The target was a thioesterase from Gammaproteobacteria.

Target sequence: MKLTQEITNPDQLKPSFSNLFPYYEYLGIEISEIQADQVSSLMPFQDRLIGNPMIKAIHGGALSGFLECTGLICILSALQLQNRFKLKTQEELAPPATINQTVEYLNRTGPVDTRAVSVITKLGRRVASVQTTAYQNDKVVTRAVSRYNIGELFAPQAAK

Starting minibinder: SSADERELERLLREFERAQKDVRRAADAFDDVEDDAAQRKVNRALRNMREVLQAIQRVQARLAQ

Modelled complex:
């Protein structure tokens, strides 16, 4: 009971993600829901996210960063749910390295909240793939396919 | 209820089995381009998600 409630509760996990990913704090990302193979997140609108001030469109780099961070959270939460590591006890954890990310900017964004859903599409010992879709007002605005190196998470860290 | 508590115990054992199934499937696989191996991993992940969702529904009933 405690185990599954703790590791799927966004409020219990937020400090760990913030410590691992400072860009998470900069973008203001909130985790909405954690499932075994899926994470939903929110990037509340902030004026600093605007890339084109004439139309108040969100910067493409902020969108791509939001999707990447959501995918990282999805992978780490899934690995924790599989009991492959514990997020709270990994103070010296090397975060997963993004191998690549392909982003499609499908519709123009506006100055409103952006929601994303990440789904694990491939999972192995050393590499994971995630598809992430972002929405504004229930319309798809951006989609990414991302691959992450997860092999170093399970290698012993050298004492330093 | 005691029926919900017994169901939760059964589901927690099933969740532990689901965790092991995902780990075994993912660990046996070094090449992410092997579609058949990835379908096995994805089936194990979907099963784990379904068991977790069932646990959460029972936990919600017990909390009322």
């Amino acid at each position: 009971m405690k185990l599954t409630q703790e590791i799927t509760n966004p409020d219990q996990l937020k400090p760990s993600f913030s410590n691992l990913f400072p860009y998470y704090e900069y973008l203001g990302i909130e985790i909405s829901e954690i499932q075994a193979d899926q994470v939903s997140s929110l990037m509340p609108f902030q004026d600093r996210l605007i890339g084109n001030p004439m139309i108040k469109a969100i910067h493409g780099g902020a969108l791509s960063g939001f999707l990447e961070c959501t995918g990282l959270i999805c992978i780490l939460s899934a690995l924790q749910l599989q009991n492959r590591f514990k997020l709270k006890t990994q103070e010296e954890l090397a975060p997963p390295a993004t191998i690549n990310q392909t982003v499609e900017y499908l519709n123009r964004t506006g100055p409103v909240d952006t929601r994303a859903v990440s789904v694990i599409t491939k999972l192995g010992r050393r590499v994971a793939s995630v598809q992430t879709t972002a929405y504004q007002n229930d319309k798809v605005v951006t989609r990414a396919v991302s691959r992450y190196n997860i092999g170093e998470l399970f290698a012993p860290q050298a004492a330093k | 209820s005691s029926a919900d508590e017994r169901e939760l115990e059964r589901l927690l054992r099933e969740f532990e089995r689901a965790q092991k199934d995902v780990r075994r499937a993912a660990d046996a696989f070094d090449d992410v381009e092997d579609d058949a191996a990835q379908r096995k991993v994805n089936r194990a992940l979907r099963n784990m998600r379904e068991v977790l969702q069932a646990i959460q529904r029972v936990q919600a009933r017990l909390a009322q």

Every structure and outcome here came from computational prediction, with nothing measured in an assay.

## Trial 1: A26S and L45A

We began with A26S in the binder's first helix and L45A in its second. Both old side chains rested on target L123, and A26 also met target G124 and shared a backbone hydrogen bond with target R125.

The computed verdict was strongly detrimental. No reliable bound arrangement emerged, so there were no new contacts to inspect. Adding a hydroxyl and shortening a leucine may have weakened the nonpolar cover over L123.

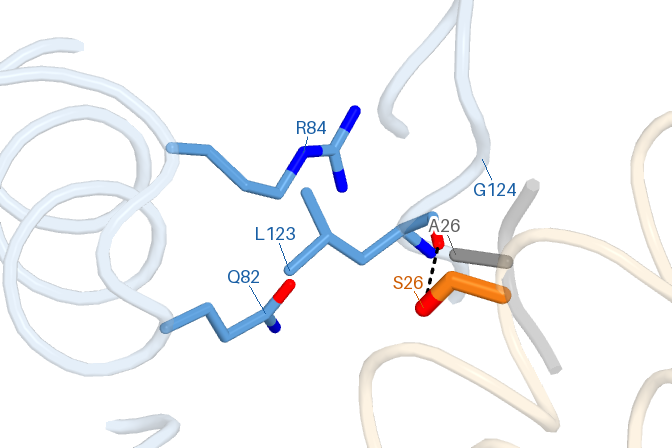
A26S among target Q82, R84, L123 and G124, with the old side chain gray, the new one orange and target residues blue. Throughout, dashed lines are the polar contacts of just the one model drawn; some don't hold up in repeat predictions, and the text doesn't count them.

## Trial 2: R23T and V41W

Next came R23T and V41W. Binder R23 lay against target Q82 and R84, hydrogen-bonding to the Q82 backbone, while binder V41 touched target L123.

The prediction marked this as probably a far worse binder, and its position on the target was uncertain. Threonine may have lacked arginine's reach, or tryptophan may have crowded L123.

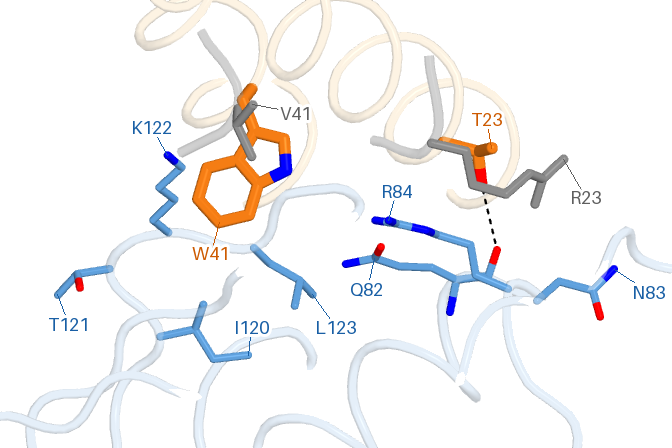
R23T and V41W with target Q82 to R84 and I120 to L123.

## Trial 3: A26F, V32D and N42T

This trial combined A26F, beside target L123 and G124, with V32D and N42T. V32, in the binder's loop, touched target K122 and V127, and binder N42 hydrogen-bonded to the backbone of target T121.

The sequence containing these swaps was predicted to bind more loosely. F26 now met target R84 and G124, D32 hydrogen-bonded to target K122 and the backbone from R125 to V127, and T42 only grazed T121. Binder positions 26 and 41 both lost contact with L123, so the new polar bonds perhaps failed to repay the lost packing.

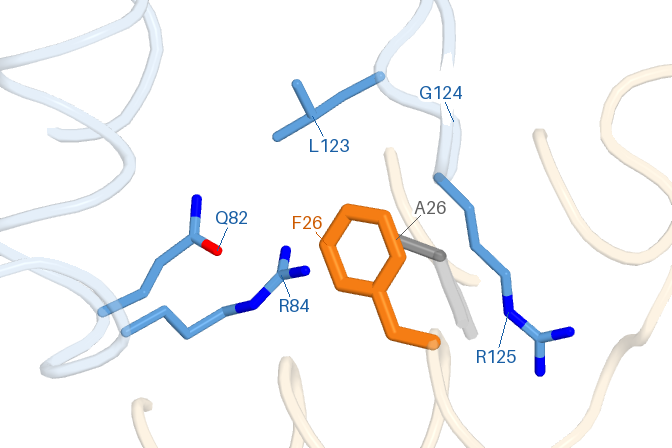
A26F beside target Q82, R84, L123, G124 and R125.

## Trial 4: D30E and Q59M

D30E and Q59M altered opposite ends of the interface. Binder D30 formed a salt bridge from the loop to target R125. Binder Q59, late in the second helix, hydrogen-bonded to target T4 and the M1 backbone and touched Q5.

The modelled effect was severely detrimental, leaving no dependable complex. Glutamate kept the charge, but its extra length may have misplaced it, and methionine could not reproduce glutamine's hydrogen bonds.

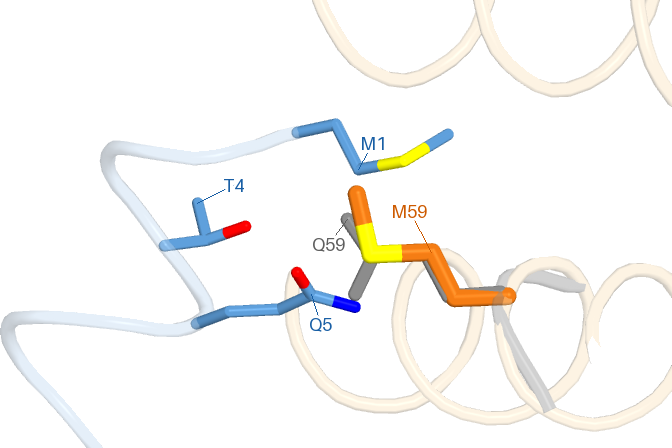
Q59M laid onto the parent's pose, near target M1, T4 and Q5.

## Trial 5: D27S, Q38R and Q56V

Here the swaps were D27S, Q38R and Q56V. Binder D27 skimmed target R125, Q38 leaned on target K122 and hydrogen-bonded to the L123 backbone, and Q56 hydrogen-bonded to target T8.

By prediction, this was probably a much poorer binder, and it could not be placed with confidence. One possible cause was the positive charge that arginine brought next to target K122, though the other swaps also changed polar groups at the interface.

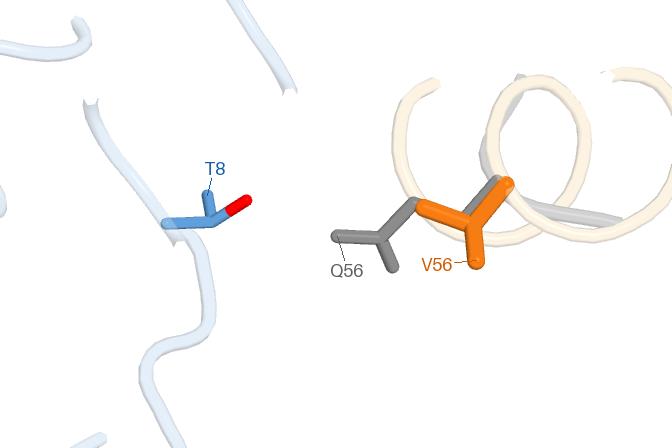
Q56V overlaid on the parent's pose, beside target T8.

## Trial 6: N42Q and Q59R

Still on the starting design, N42Q lengthened the amide that bonded to the backbone of target T121. Q59R replaced the glutamine that engaged target M1, T4 and Q5.

The sequence carrying both was predicted to bind more tightly, and it became the parent. Q42 hydrogen-bonded to the backbones of target I120 and T121, whereas R59 only brushed Q5. Binder F29 lost its backbone bond to target R125, and binder Q56 its bond to target T8. Glutamine's longer reach offered the more obvious explanation, but neither swap was tested alone.

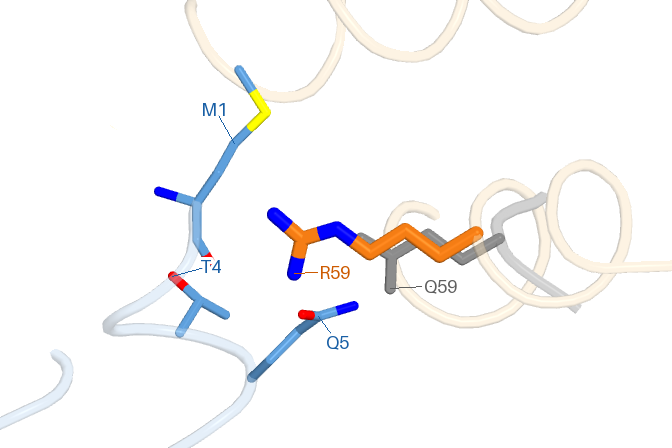
Q59R beside target M1, T4 and Q5.

## Trial 7: L12Y, F15Q and L52F

The new parent received L12Y, F15Q and L52F. In the binder's first helix, L12 touched target M1 and F15 lightly met target T4 and L81. In the second, L52 sat against target T8 and L81.

The computed verdict was heavily detrimental. Y12 met target Q5 and T8, Q15 hydrogen-bonded to T4, and F52 added target P10, while binder V41 lost target L123. Those contacts hardly explained so large a drop. Possibly phenylalanine at 15 had supported the packing between the binder's helices.

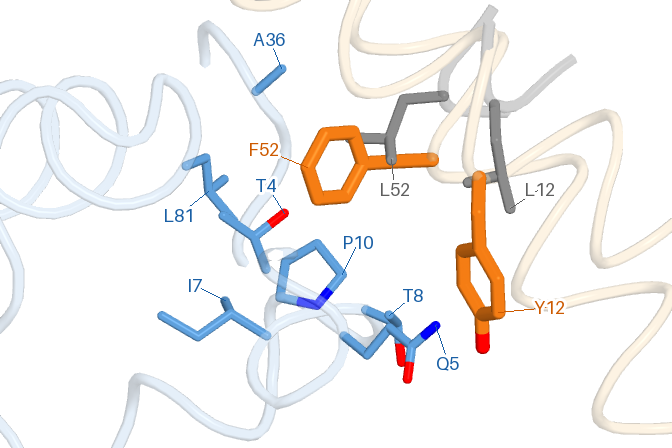
L52F and L12Y among target T4, Q5, T8, P10 and L81.

## Trial 8: D27I, D30E and Q42E

D27I and D30E changed the aspartates around target R125, which D27 held through packing and a backbone hydrogen bond, and D30 through a salt bridge. Q42E changed the amide facing the backbone of target I120 and T121.

This variant was expected to be a far worse binder, with no trustworthy placement. A charged glutamate cannot donate hydrogen bonds to backbone carbonyls as glutamine can, which may have mattered alongside any disturbance at R125.

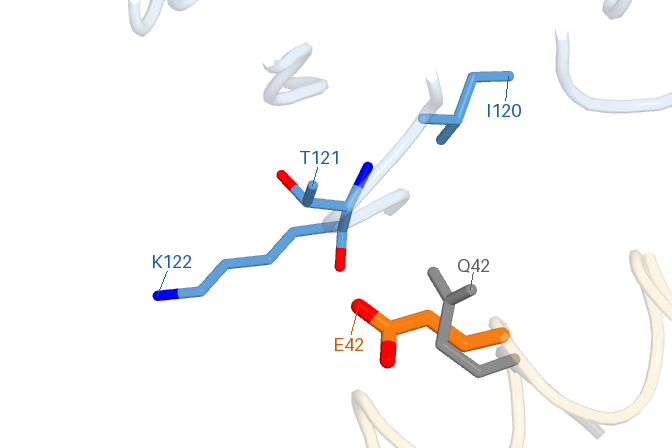
Q42E laid onto the parent's pose, with target I120, T121 and K122.

## Trial 9: V22Y, A26L and F29V

We then had V22Y, A26L and F29V. Binder V22 rested on target Q82, A26 nestled against target L123 and G124, and F29, in the loop, grazed target G124 and R125.

The resulting sequence was predicted to bind much more loosely, and its contacts could not be read reliably. Larger side chains at 22 and 26, a helical turn apart, may have held the first helix away from the target.

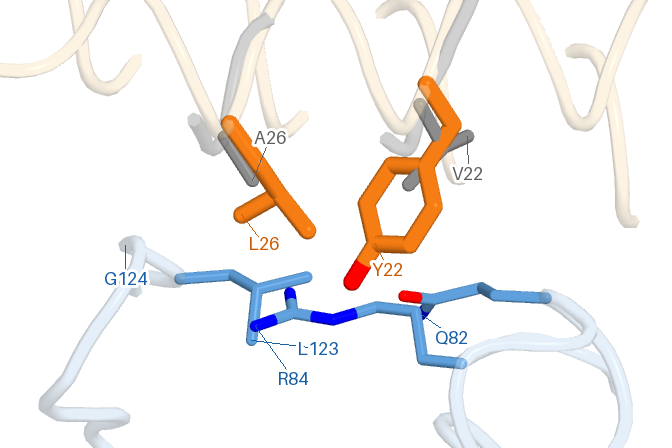
A26L and V22Y overlaid on the parent's pose, near target Q82, R84, L123 and G124.

## Trial 10: A26M, L45A and R49K

A26M revisited the alanine beside target L123 and G124, together with L45A and R49K. In this parent, binder L45 touched target D37, while R49 formed a salt bridge with D37 and lay against target Q35.

The prediction judged the combination strongly detrimental and gave no convincing complex. Methionine may have fitted poorly so near the target backbone. Around D37, alanine offered less surface, and lysine kept the charge without arginine's hydrogen-bonding geometry.

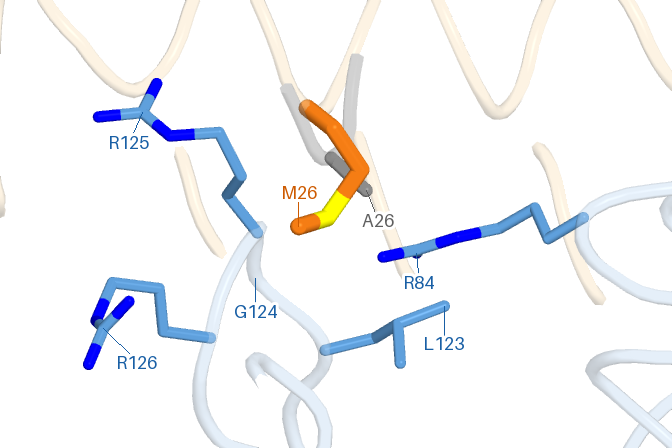
A26M laid onto the parent's pose, with target R84 and L123 to R126.

## Trial 11: L12Y, F29V and L52F

This trial brought together L12Y, F29V and L52F. Binder L12 touched target M1, F29 skimmed target G124 and R125, and L52 met target T8 and L81.

The prediction marked this as probably a better binder, and it became the parent. Y12 spread across target M1, T4 and Q5, V29 settled against G124, and F52 added target Q35. Binder E33 gained a salt bridge to target R147, although binder A26 lost its backbone bond to R125.

The aromatic rings plausibly covered more target surface than the leucines had. Yet both were also present in trial 7, so their value apparently depended on keeping F15, introducing V29, or both.

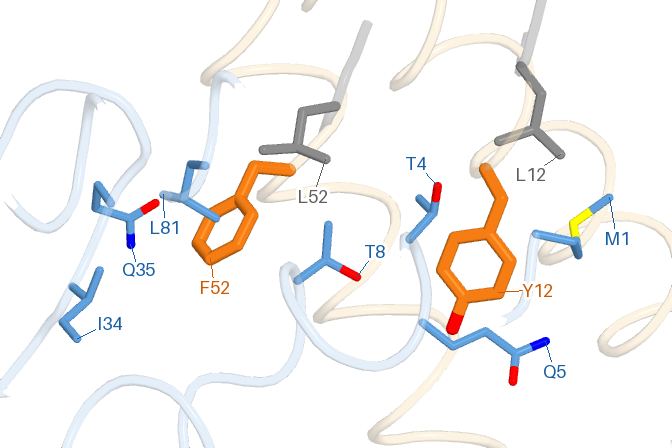
L52F and L12Y among target M1, T4, Q5, T8, Q35 and L81.

## Trial 12: R23V, N47H and F52L

R23V, N47H and the reversal F52L came next. Binder R23 lay along target R84, N47 had no lasting target contact, and F52 touched target T8, Q35 and L81.

This sequence was predicted to bind far more loosely, with no clear bound position. Smaller side chains at 23 and 52 may have thinned the packing of both helices, although leucine at 52 had supported a complex in earlier parents.

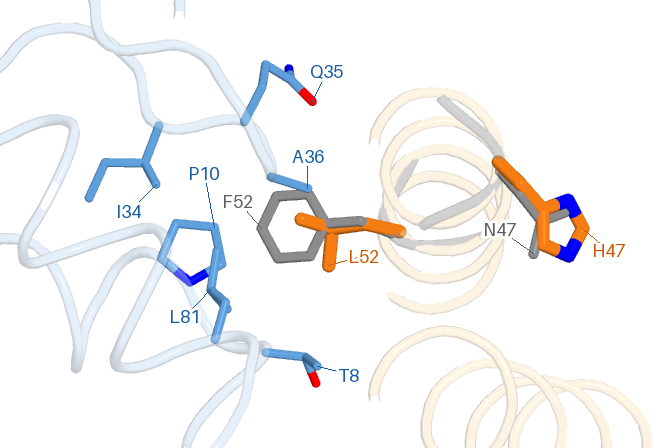
F52L and N47H overlaid on the parent's pose, with target T8, Q35, A36 and L81.

## Trial 13: Q19E, R23E and R49S

Q19E, R23E and R49S all made the binder more negative. Binder Q19 hydrogen-bonded to the backbone of target L81 and touched Q82, R23 met target R84, and R49 paired with target D37.

The computed verdict was severely detrimental. E19 lost steady contact, E23 scarcely reached R84, and S49 made a hydrogen bond to D37 in place of the salt bridge. Binder M48 also left L81, and binder Q42 left target I120. Weaker polar anchors probably loosened the wider interface.

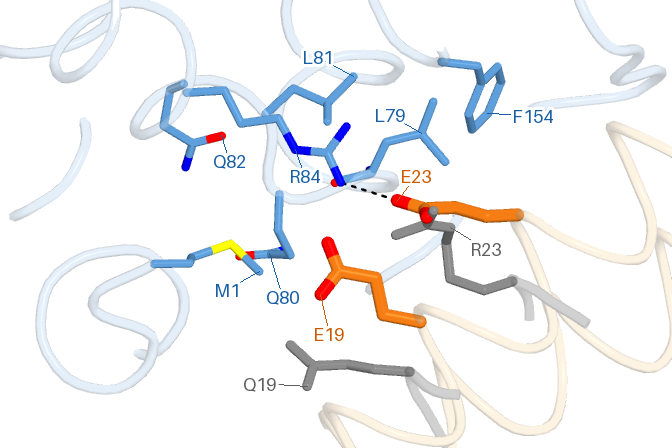
Q19E and R23E near target L79 to Q82 and R84.

## Trial 14: Q42N, F52L and R59E

Q42N and F52L restored starting residues, and R59E reversed a charge. Binder Q42 bonded to target I120 and T121, and F52 covered target T8, Q35 and L81. By now binder R59 hydrogen-bonded to target T8 and the backbones of Q5 and T8, and touched N9.

The variant was expected to be a much worse binder, and its placement stayed unresolved. Glutamate could not replace arginine as a hydrogen-bond donor, and the reversals may have cost reach and packing.

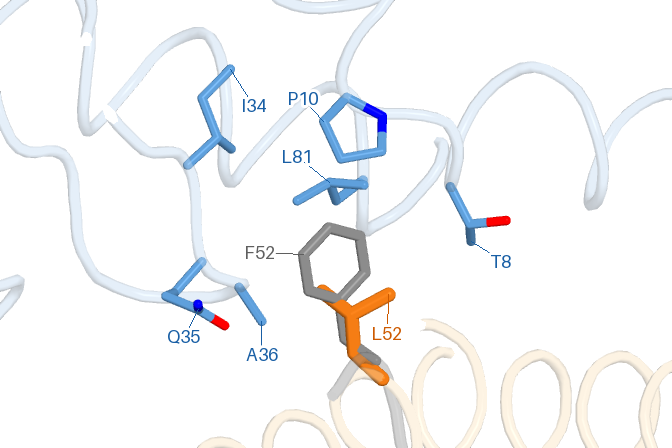
F52L laid onto the parent's pose, among target T8, P10, Q35 and L81.

## Trial 15: Q38E, Q42E and L45F

Q38E, Q42E and L45F ran along the binder's second helix. Q38 hydrogen-bonded to the target backbone at L123, Q42 did so at I120 and T121, and L45 touched target D37.

The sequence containing them was predicted to bind much less tightly, and no credible complex emerged. Despite the positive charge of nearby target K122, this stretch of backbone seemed to prefer amides to acids. The bulkier phenylalanine may also have contributed.

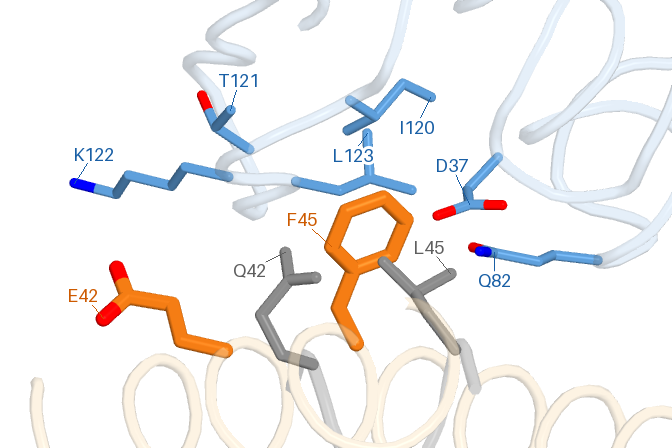
L45F and Q42E with target D37, Q82 and I120 to L123.

## Trial 16: D27E, Q42K and Q56L

Here the swaps were D27E, Q42K and Q56L. Binder D27 sat against target R125, Q42 bonded to the backbone of target I120 and T121, and Q56 just reached target P10.

The modelled verdict was strongly detrimental, without a reliable arrangement to examine. Lysine can donate hydrogen bonds, but may have matched the backbone less well than a neutral amide. The other swaps could equally have been responsible.

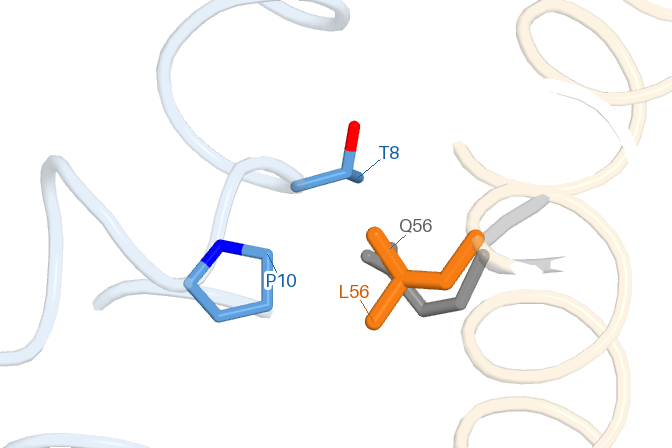
Q56L overlaid on the parent's pose, beside target T8 and P10.

## What this target wanted

The best design came from trial 11. It carried L12Y, F29V, N42Q, L52F and Q59R, had a confidently modelled interface, and was predicted to bind far better than the start.

Final sequence: SSADERELERLYREFERAQKDVRRAADAVDDVEDDAAQRKVQRALRNMREVFQAIQRVRARLAQ

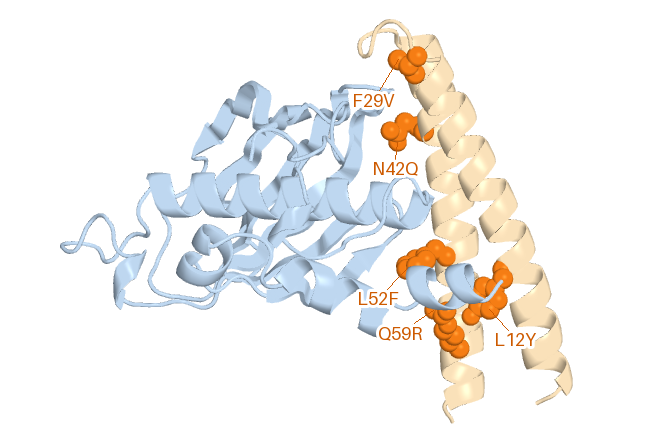
The whole final complex, with the target pale blue, the binder pale orange and side chains that differ from the start as orange spheres.

Because swaps always came in groups, the lessons for single positions remained inferences. The predictions favored aromatic side chains at binder positions 12, 15 and 52, covering the target's N-terminal residues and L81, with binder M48 alongside. Near target L123 and G124, they favored compact nonpolar residues: binder A26, V29 and V41.

Where the target offered backbone, the predictions favored glutamine, at binder positions 19, 38 and 42. Charges were matched locally, with binder D30 facing target R125, binder E33 facing target K122 and R147, and binder R49 facing target D37. Binder R59 supplied hydrogen bonds around target T8.

The predictions disfavored combinations that replaced binder A26 or L45, made position 15 polar, removed the arginines at 23 or 49, or put acids in place of hydrogen-bond donors. Even the conservative D30E appeared only in losing variants, suggesting that length mattered as well as charge.